The starting design is a 67-residue minibinder modeled against cysteine dioxygenase from Solirubrobacterales. All the structures here are computed, so read every effect on binding as a prediction rather than a measurement.

Target sequence: MTELELEELVRELAEDRSKWEHLVRHSREQREYVELHRDDDVAVWLICWMDEHDTGFHDHDLSSGAVAVAEGAVAEDRLALGGPPVTRVAHAGESFHFTAADIHRVRHCGDAPAVTIHAYSPPLWRMGAYEILPGGELRRHSLSYAEELRPLS

Starting design: LTLGEKQLEIVQQFKAAAAELGVHPEEFAIRARPGAVVFQIGDETLRVRTSSRNPVEEIRRFLRRRQ

Structure prediction before any mutation:
Amino acid sequence: MTELELEELVRELAEDRSKWEHLVRHSREQREYVELHRDDDVAVWLICWMDEHDTGFHDHDLSSGAVAVAEGAVAEDRLALGGPPVTRVAHAGESFHFTAADIHRVRHCGDAPAVTIHAYSPPLWRMGAYEILPGGELRRHSLSYAEELRPLS
Amino acid sequence: LTLGEKQLEIVQQFKAAAAELGVHPEEFAIRARPGAVVFQIGDETLRVRTSSRNPVEEIRRFLRRRQ
């Protein structure tokens, strides 16, 4: 599926609370997540955010993806051409997409807990976590997709 | 640090070739350079120019040394 098709899918799901509201669970210690759907082409996840929950900078290895905000707000930081990371805030009803090449960070923002719906195509199998170093260097560490969804210290 | 559109494509090609060849380095470095991307695994480096006619073959050759 393309990034735009993934974004339409997650927006439709986010607008239909009957599909996910009963699955929402928040924890201060970590993001909580639920797999909503999986087949050979796409996987869909619900993620619950609060406090200072933050993914760190990462990529999705071979997968493209999209995110829709169903409740609250998150911030997306992207590595950008010629400057510091570009930040956008996405509120309930908003969405964004990314390619396999994009390197970004998603973090909870605002006082209210957030709920987001994520889709990936192909389904996630690995990700990379990034450390940004002086001199234009990125250091990438391989992770399983489950490690990306756990809380970062 | 930023990666231009062509540089991001080269990073994707690197990740795709690594998966195809079954090469899964625990860690590697990426350096953005004018007109190029530099990859480093351990002590070995690969420079891929954005003007390269066959970046995938350059990447595959580099990765095959780790099989």
């Amino acid at each position: 599926m393309t990034e735009l098709e993934l974004e339409e899918l997650v927006r439709e799901l986010a607008e239909d609370r009957s599909k996910w509201e009963h699955l929402v669970r928040h924890s201060r210690e970590q993001r909580e997540y639920v797999e909503l759907h999986r087949d050979d082409d796409v996987a869909v996840w619900l993620i619950c955010w609060m406090d200072e929950h933050d993914t760190g900078f990462h990529d999705h290895d071979l997968s493209s993806g999209a995110v829709a905000v169903a409740e609250g707000a998150v911030a997306e930081d992207r590595l950008a051409l010629g400057g510091p990371p570009v930040t956008r805030v996405a509120h309930a009803g908003e969405s964004f997409h990314f390619t396999a090449a994009d390197i970004h960070r998603v973090r909870h923002c605002g006082d209210a807990p957030a709920v987001t719906i994520h889709a990936y195509s192909p389904p996630l199998w690995r990700m990379g976590a990034y450390e940004i170093l002086p001199g234009g260097e990125l250091r990438r560490h391989s992770l399983s997709y489950a490690e990306e969804l756990r809380p970062l210290s | 640090l930023t990666l231009g559109e062509k540089q991001l494509e080269i990073v994707q090609q690197f990740k795709a070739a690594a998966a195809e060849l079954g090469v899964h380095p625990e860690e590697f470095a990426i350096r953005a350079r004018p007109g190029a991307v530099v990859f480093q695994i351990g002590d070995e480096t690969l420079r891929v120019r954005t003007s390269s006619r066959n970046p995938v073959e350059e990447i595959r050759r580099f990765l095959r040394r780790r099989q």

The binder holds on in two ways. Its first strand and the preceding loop run alongside a target strand, with backbone hydrogen bonds from binder Glu26, Phe28, Ile30 and Ala32 to target Ser142, Arg140, Leu138 and Gly136, respectively. Its first helix lies across nearby loops, where Gln12 meets target Ala101, Lys15 pairs with target Asp59, and Ala19 rests on target Leu62. This is the first baseline, and each design is built on and compared with the best one so far.

Lys15Leu, in the first helix, is predicted to strengthen binding greatly. The lysine's salt bridge to target Asp59 and hydrogen bond to the Ala100 backbone give way to nonpolar contacts with target Ala101 and Ile103. Leucine probably suits this spot because it covers a hydrophobic patch without the cost of stripping water from a charge. This design becomes the baseline.

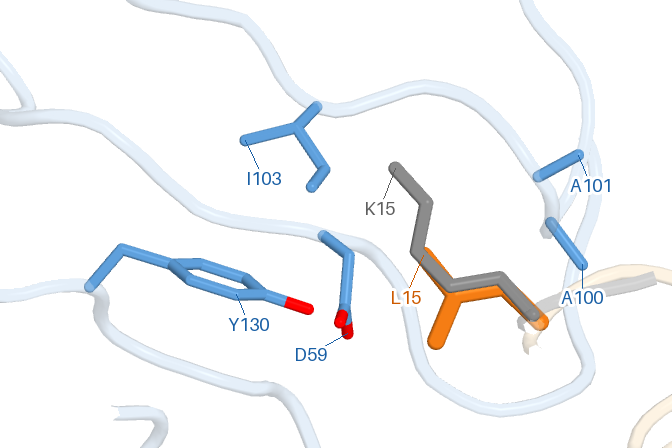
Lys15Leu, with the old side chain in gray, the new one in orange, and target residues including Asp59, Ala101 and Ile103 in blue. In every panel, a dashed line is a polar contact in that particular model; the text counts only contacts that most of the models share.

With Ala32Pro, in the first strand, predicted affinity increases. Proline has no backbone NH to donate, and the hydrogen bond to target Gly136 disappears, but the ring settles against both Gly136 and target Leu81. That packing, perhaps helped by a stiffer backbone, seems to outweigh the lost bond. Pro32 joins Leu15 in the baseline.

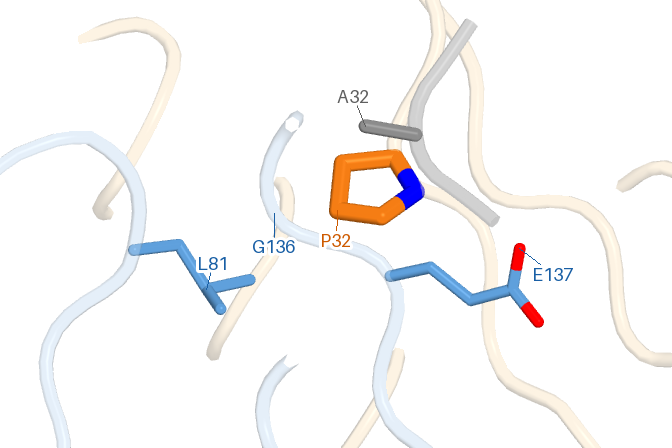
Ala32Pro beside target Leu81, Gly136 and Glu137.

Gly4Met, early in the first helix, leaves predicted affinity about the same. Glycine only grazes target Leu81, while methionine reaches target Gly82. The added contact brings no evident benefit, and the baseline keeps glycine.

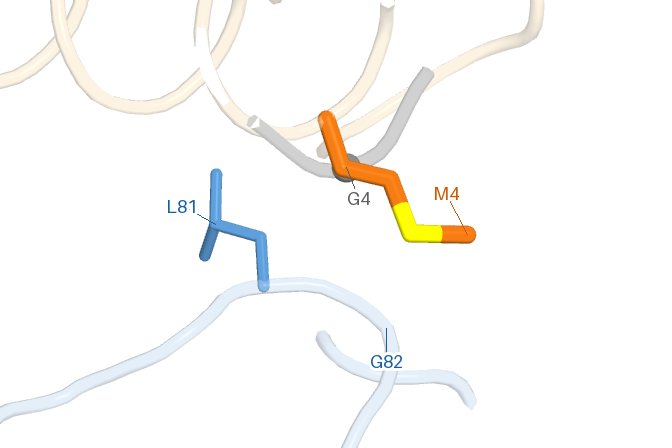
Gly4Met near target Leu81 and Gly82.

Together, Leu15Lys, Ala19Val and Glu26Asp are predicted to weaken binding sharply. Lys15 recovers its salt bridge to target Asp59, but leaves target Ile103 and puts a positive charge near target Arg140. Val19 still touches target Leu62, and the shorter Asp26 loses a salt bridge that the baseline's Glu26 makes with target Arg126. The lysine is a natural suspect, though any of the three could contribute.

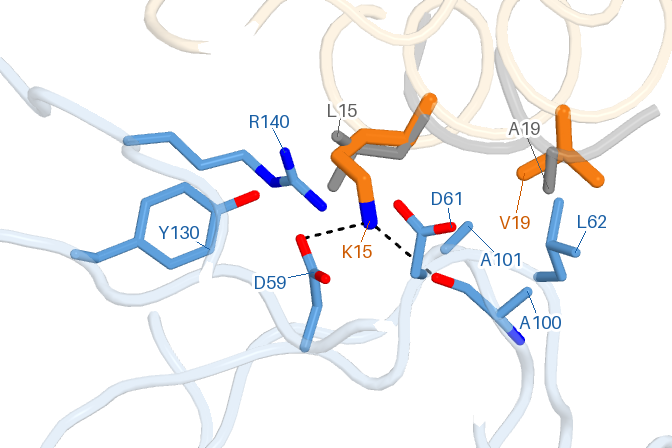
Leu15Lys and Ala19Val among target residues including Asp59, Leu62 and Arg140.

Ala19Val alone is predicted to destabilize the complex severely. Either residue contacts target Leu62, but with valine, binder His24 loses its hydrogen bond to the target Asp61 backbone, and binder Glu26 loses its salt bridge to target Arg126. The branched side chain may be too bulky here, nudging the binder's neighboring loop out of place. Alanine stays.

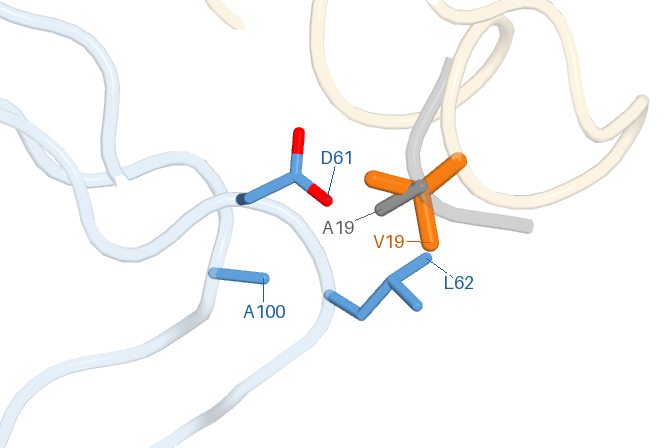
Ala19Val with target Asp61, Leu62 and Ala100.

Predicted affinity decreases when Val11Leu, His24Gln and Ile30Pro are combined. In the helix, Leu11 makes fuller contact with target Ile103. In the loop, Gln24 stays against target Asp61 and Arg140 but lacks histidine's hydrogen bonds to them, bonding instead through its backbone to target Arg126. Pro30 retains both packing and a backbone bond with target Leu138. The lost bonds or proline's awkward fit within a strand could be responsible, and none of the three is kept.

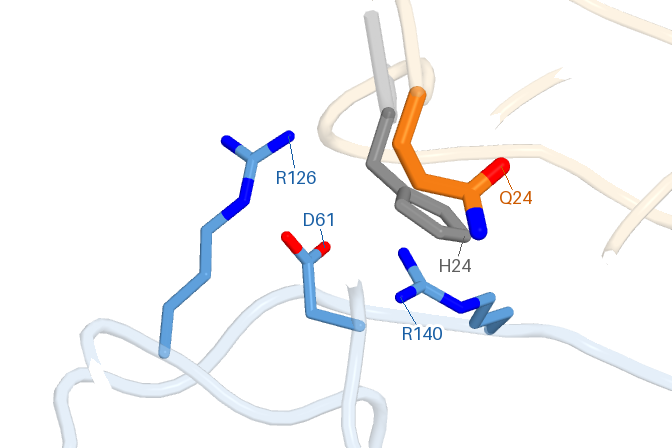
His24Gln with target Asp61, Arg126 and Arg140.

His24Val, Glu26Trp and Arg31Ser are predicted to be harmless as a group. Val24 gives up histidine's hydrogen bonds to target Asp61 and Arg140. Trp26 lies against target Arg126 and Ser142 in place of a salt bridge, and Ser31 replaces the salt bridge to target Glu137 with a hydrogen bond. Either these charge pairs matter little or the new contacts compensate. With no gain, the baseline stands.

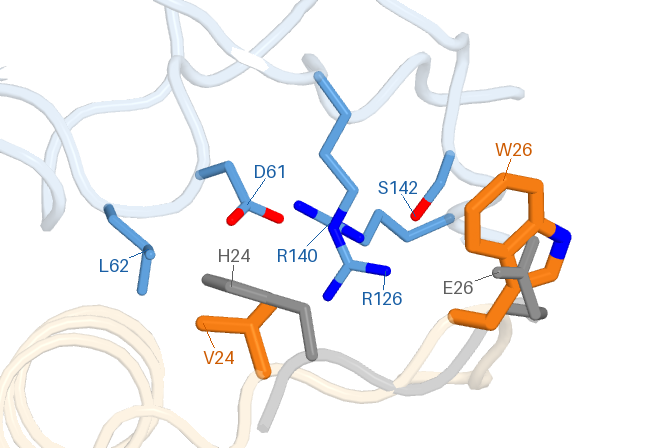
Glu26Trp and His24Val near target residues including Asp61, Arg126 and Ser142.

Pro32Ile is predicted to be very harmful. Isoleucine restores the backbone hydrogen bond to target Gly136 but loses proline's contact with target Leu81. Alanine and isoleucine both make that bond and both fare worse than proline, which suggests that the ring's shape and placement matter more. Proline remains.

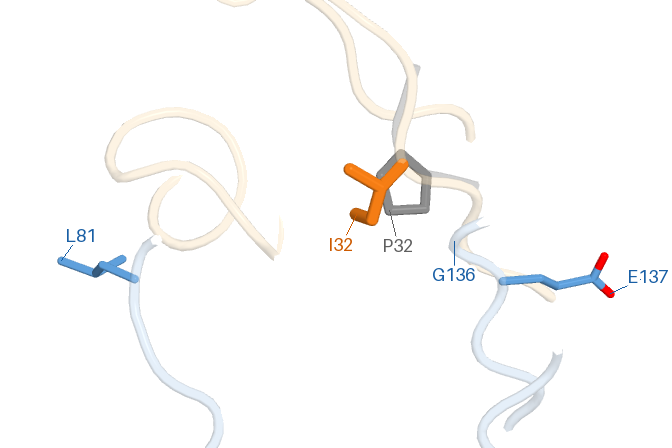
Pro32Ile beside target Leu81, Gly136 and Glu137.

A design carrying Gly4Ala, Phe28Ile and Arg66Phe is predicted to stabilize the complex. Ala4 still only brushes target Leu81, Ile28 keeps phenylalanine's backbone bond and packing with target Arg140, and position 66, in the second helix, has no lasting target contact either way. Elsewhere, binder Leu15 shifts from target Ala101 to Arg140, and binder His24 from target Asp61 to Trp125. Alanine favors helices and isoleucine favors strands, so the binder may hold its shape better, but no single mutation can claim the gain. All three enter the baseline.

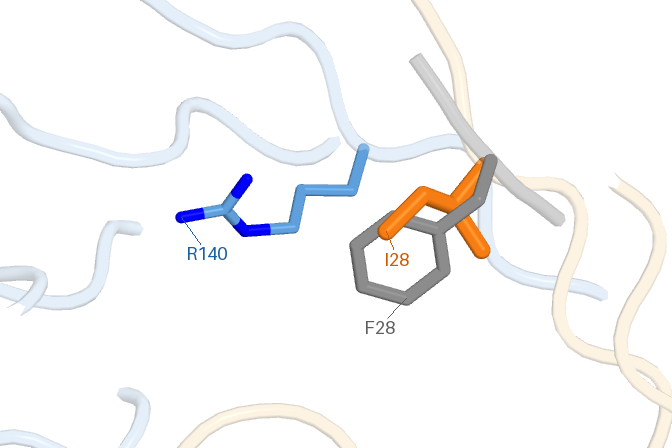
Phe28Ile next to target Arg140.

Ala16Ile makes little difference to predicted binding. The larger helix residue turns a glancing contact with target Ala101 into real packing, but covering more of this residue apparently adds little. It is not carried forward.

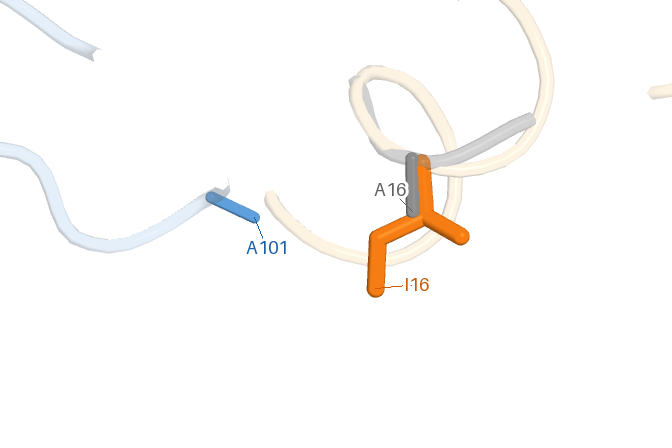
Ala16Ile next to target Ala101.

With Leu8Ser, Ala29Met and Ile30Tyr, predicted affinity decreases steeply. Ser8 trades leucine's hydrophobic contact with target Leu81 for a hydrogen bond to its backbone. On the strand, Met29 touches target Arg139 as alanine does, while Tyr30 keeps its hold on target Leu138 and extends to Tyr130 and Arg140. Lost nonpolar packing at position 8 or crowding by the tyrosine could explain the drop, and the set is discarded.

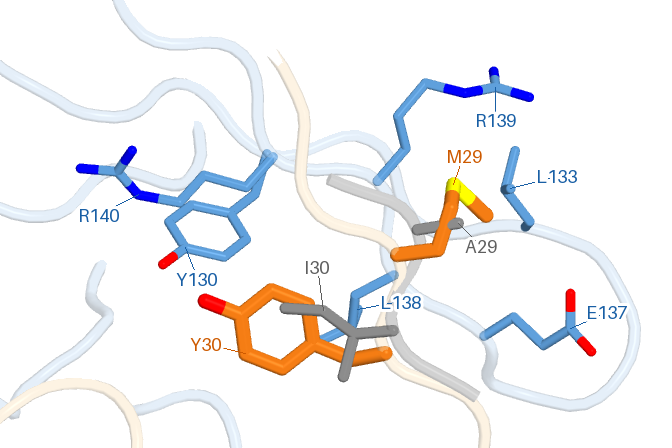
Ile30Tyr and Ala29Met with target residues including Tyr130, Leu138, Arg139 and Arg140.

Glu26Arg is predicted to be neutral, despite reversing a charge. In this baseline the loop residue holds target Ser142 through a backbone hydrogen bond, which arginine makes equally well. Glutamate stays.

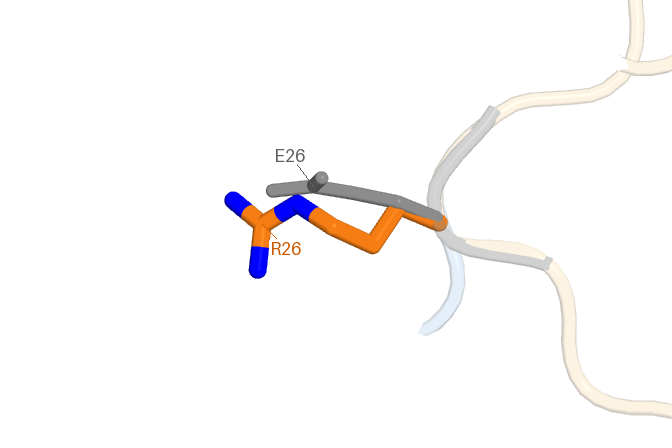
Glu26Arg, with no target residue close enough to be drawn.

Gln7Phe, in the first helix, is predicted to weaken binding greatly. Phenylalanine presses on target Leu81, which glutamine hardly reaches, but binder Leu8 loses its own contact there. Binder Ala19 and His24 also part from target Asp61 and Arg126, respectively. The ring seems to compete with Leu8 and disturb the seating of the helix, so the baseline is unchanged.

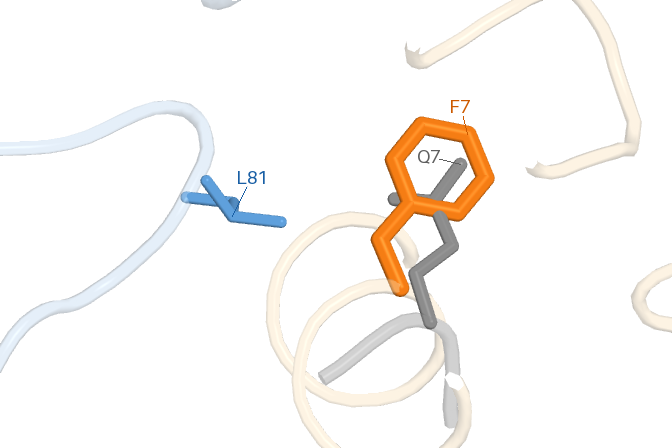
Gln7Phe beside target Leu81.

Predicted affinity holds steady with Leu8Met. Methionine preserves the contact with target Leu81 and spreads onto Leu79 and Ala80 next to it. A flexible hydrophobic side chain appears to be a fair substitute, though leucine is retained.

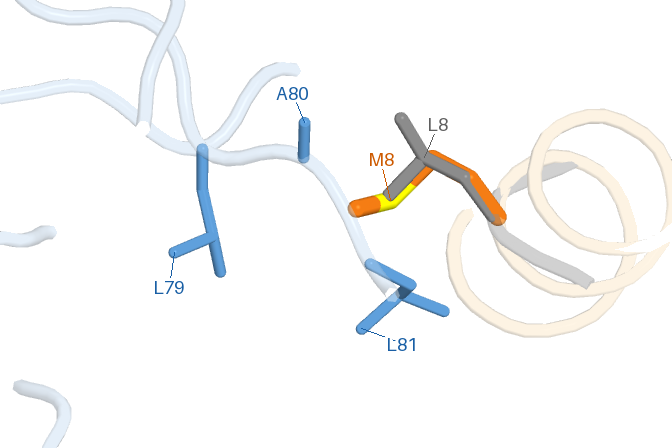
Leu8Met with target Leu79, Ala80 and Leu81.

Combining Ala4Gly, Glu20Arg and Gln40Glu is predicted to be harmless. Before and after, helix positions 4 and 20 merely skim target Leu81 and Leu62, and position 40, in the second strand, has no consistent target partner. None is adopted, but the result hints that Ala4 contributes little to the gain it shares with Ile28 and Phe66.

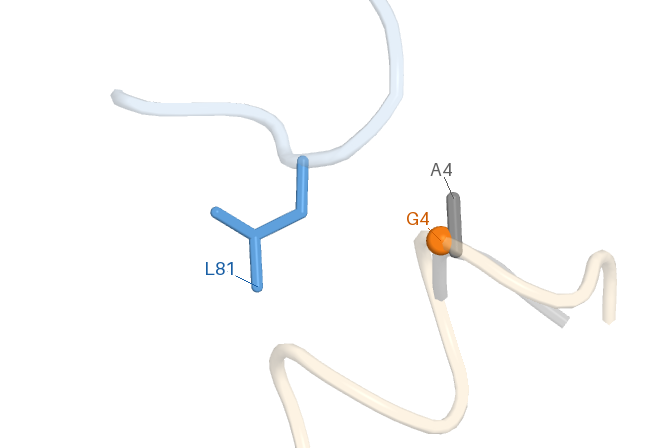
Ala4Gly near target Leu81.

Leu15Arg, Arg31Lys and Pro32Glu together are predicted to destabilize the complex strongly. Arg15 gains a salt bridge to target Asp59 and a hydrogen bond to target Tyr130, but leaves Ile103 and sits near the target's positive Arg140. Lys31 touches target Glu137 without arginine's salt bridge, and Glu32 still meets target Leu81 but lacks proline's rigid ring. The causes cannot be separated, although arginine repeats the pattern seen with lysine at position 15. The baseline stands.

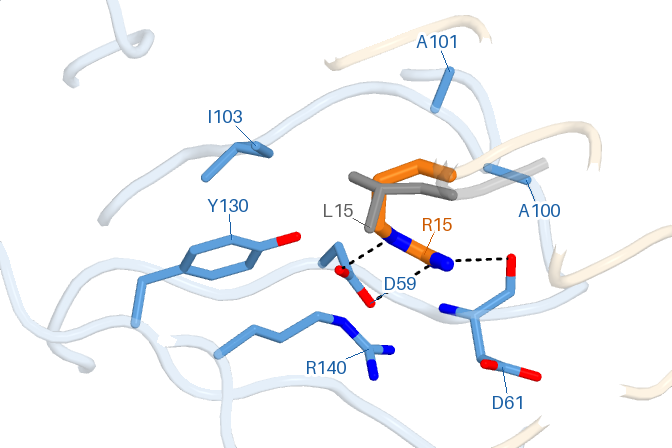
Leu15Arg among target residues including Asp59, Ile103, Tyr130 and Arg140.

Gln7Met has no clear effect on predicted binding. Like glutamine, methionine stays at the fringe of target Leu81, and the surrounding contacts survive. Its flexible chain presumably avoids the crowding that phenylalanine seems to cause. Glutamine is kept.

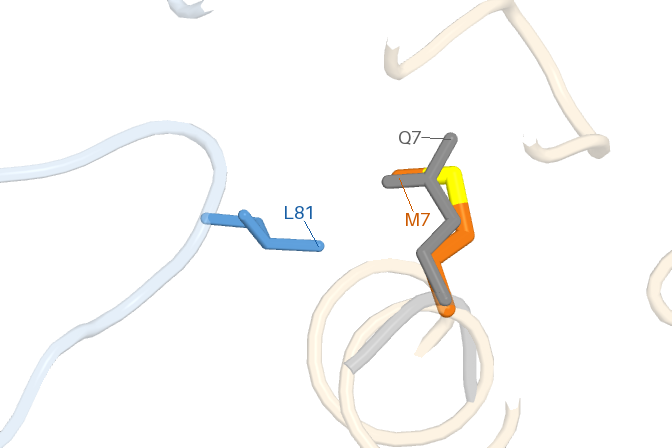
Gln7Met beside target Leu81.

Ala29Val is predicted to be neither helpful nor harmful. Its side-chain contact moves along the target strand from Arg139 to Glu137, apparently an even trade, and alanine stays.

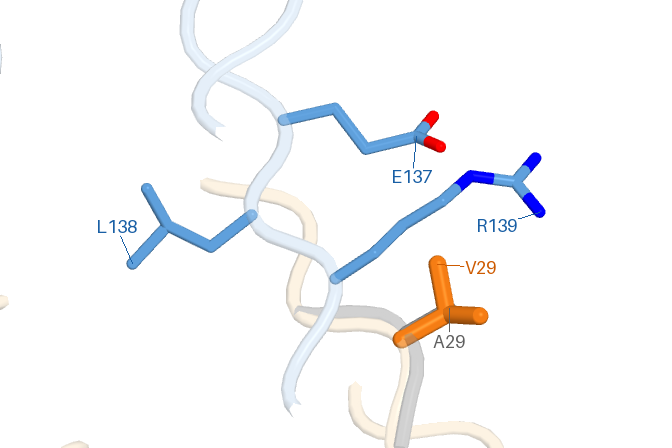
Ala29Val with target Glu137, Leu138 and Arg139.

The best design overall carries Gly4Ala, Lys15Leu, Phe28Ile, Ala32Pro and Arg66Phe. It is predicted to bind far more strongly than the start, and its interface is modeled with confidence.

Its sequence is: LTLAEKQLEIVQQFLAAAAELGVHPEEIAIRPRPGAVVFQIGDETLRVRTSSRNPVEEIRRFLRRFQ

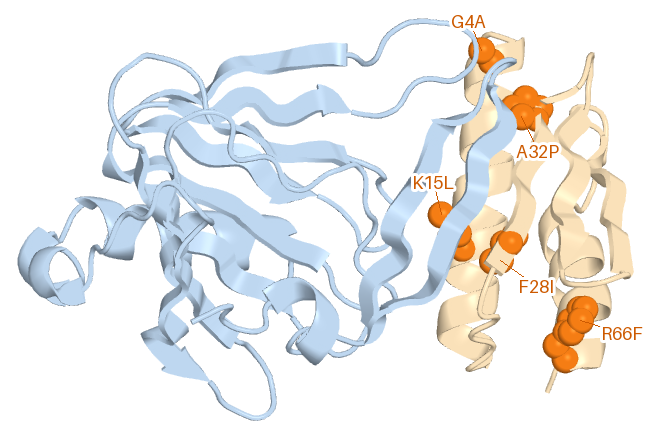
The whole final complex, with the target in pale blue, the binder in pale orange, and side chains that differ from the start as orange spheres.

The predictions favor a binder that pairs a strand with the target and lays a largely nonpolar helix face over the adjacent loops. Binder positions 26, 28 and 30 supply backbone hydrogen bonds to target Ser142, Arg140 and Leu138, with isoleucines at 28 and 30 adding packing. Binder Glu27 and Arg31 form salt bridges with target Arg139 and Glu137, though neither is shown to be essential. At position 32, the preferred residue is proline, resting on target Leu81.

On the helix, the models favor leucine at 15 against target Ile103 and Arg140, and a small alanine at 19 against target Asp61 and Leu62. Leucine or methionine at 8 covers target Leu81, while Gln12 hydrogen bonds to target Asp102. In the following loop, His24 lies against target Trp125 and Arg126. Binder positions 4, 16, 26 and 29 tolerate the single mutations tried.

The predictions argue against a positive charge at 15, valine at 19, phenylalanine at 7 and isoleucine at 32. Serine at 8 and proline or tyrosine at 30 also deserve caution, although they appear only alongside other mutations. On this target, a new salt bridge, hydrogen bond or aromatic contact is seldom predicted to help when it displaces packing that already fits.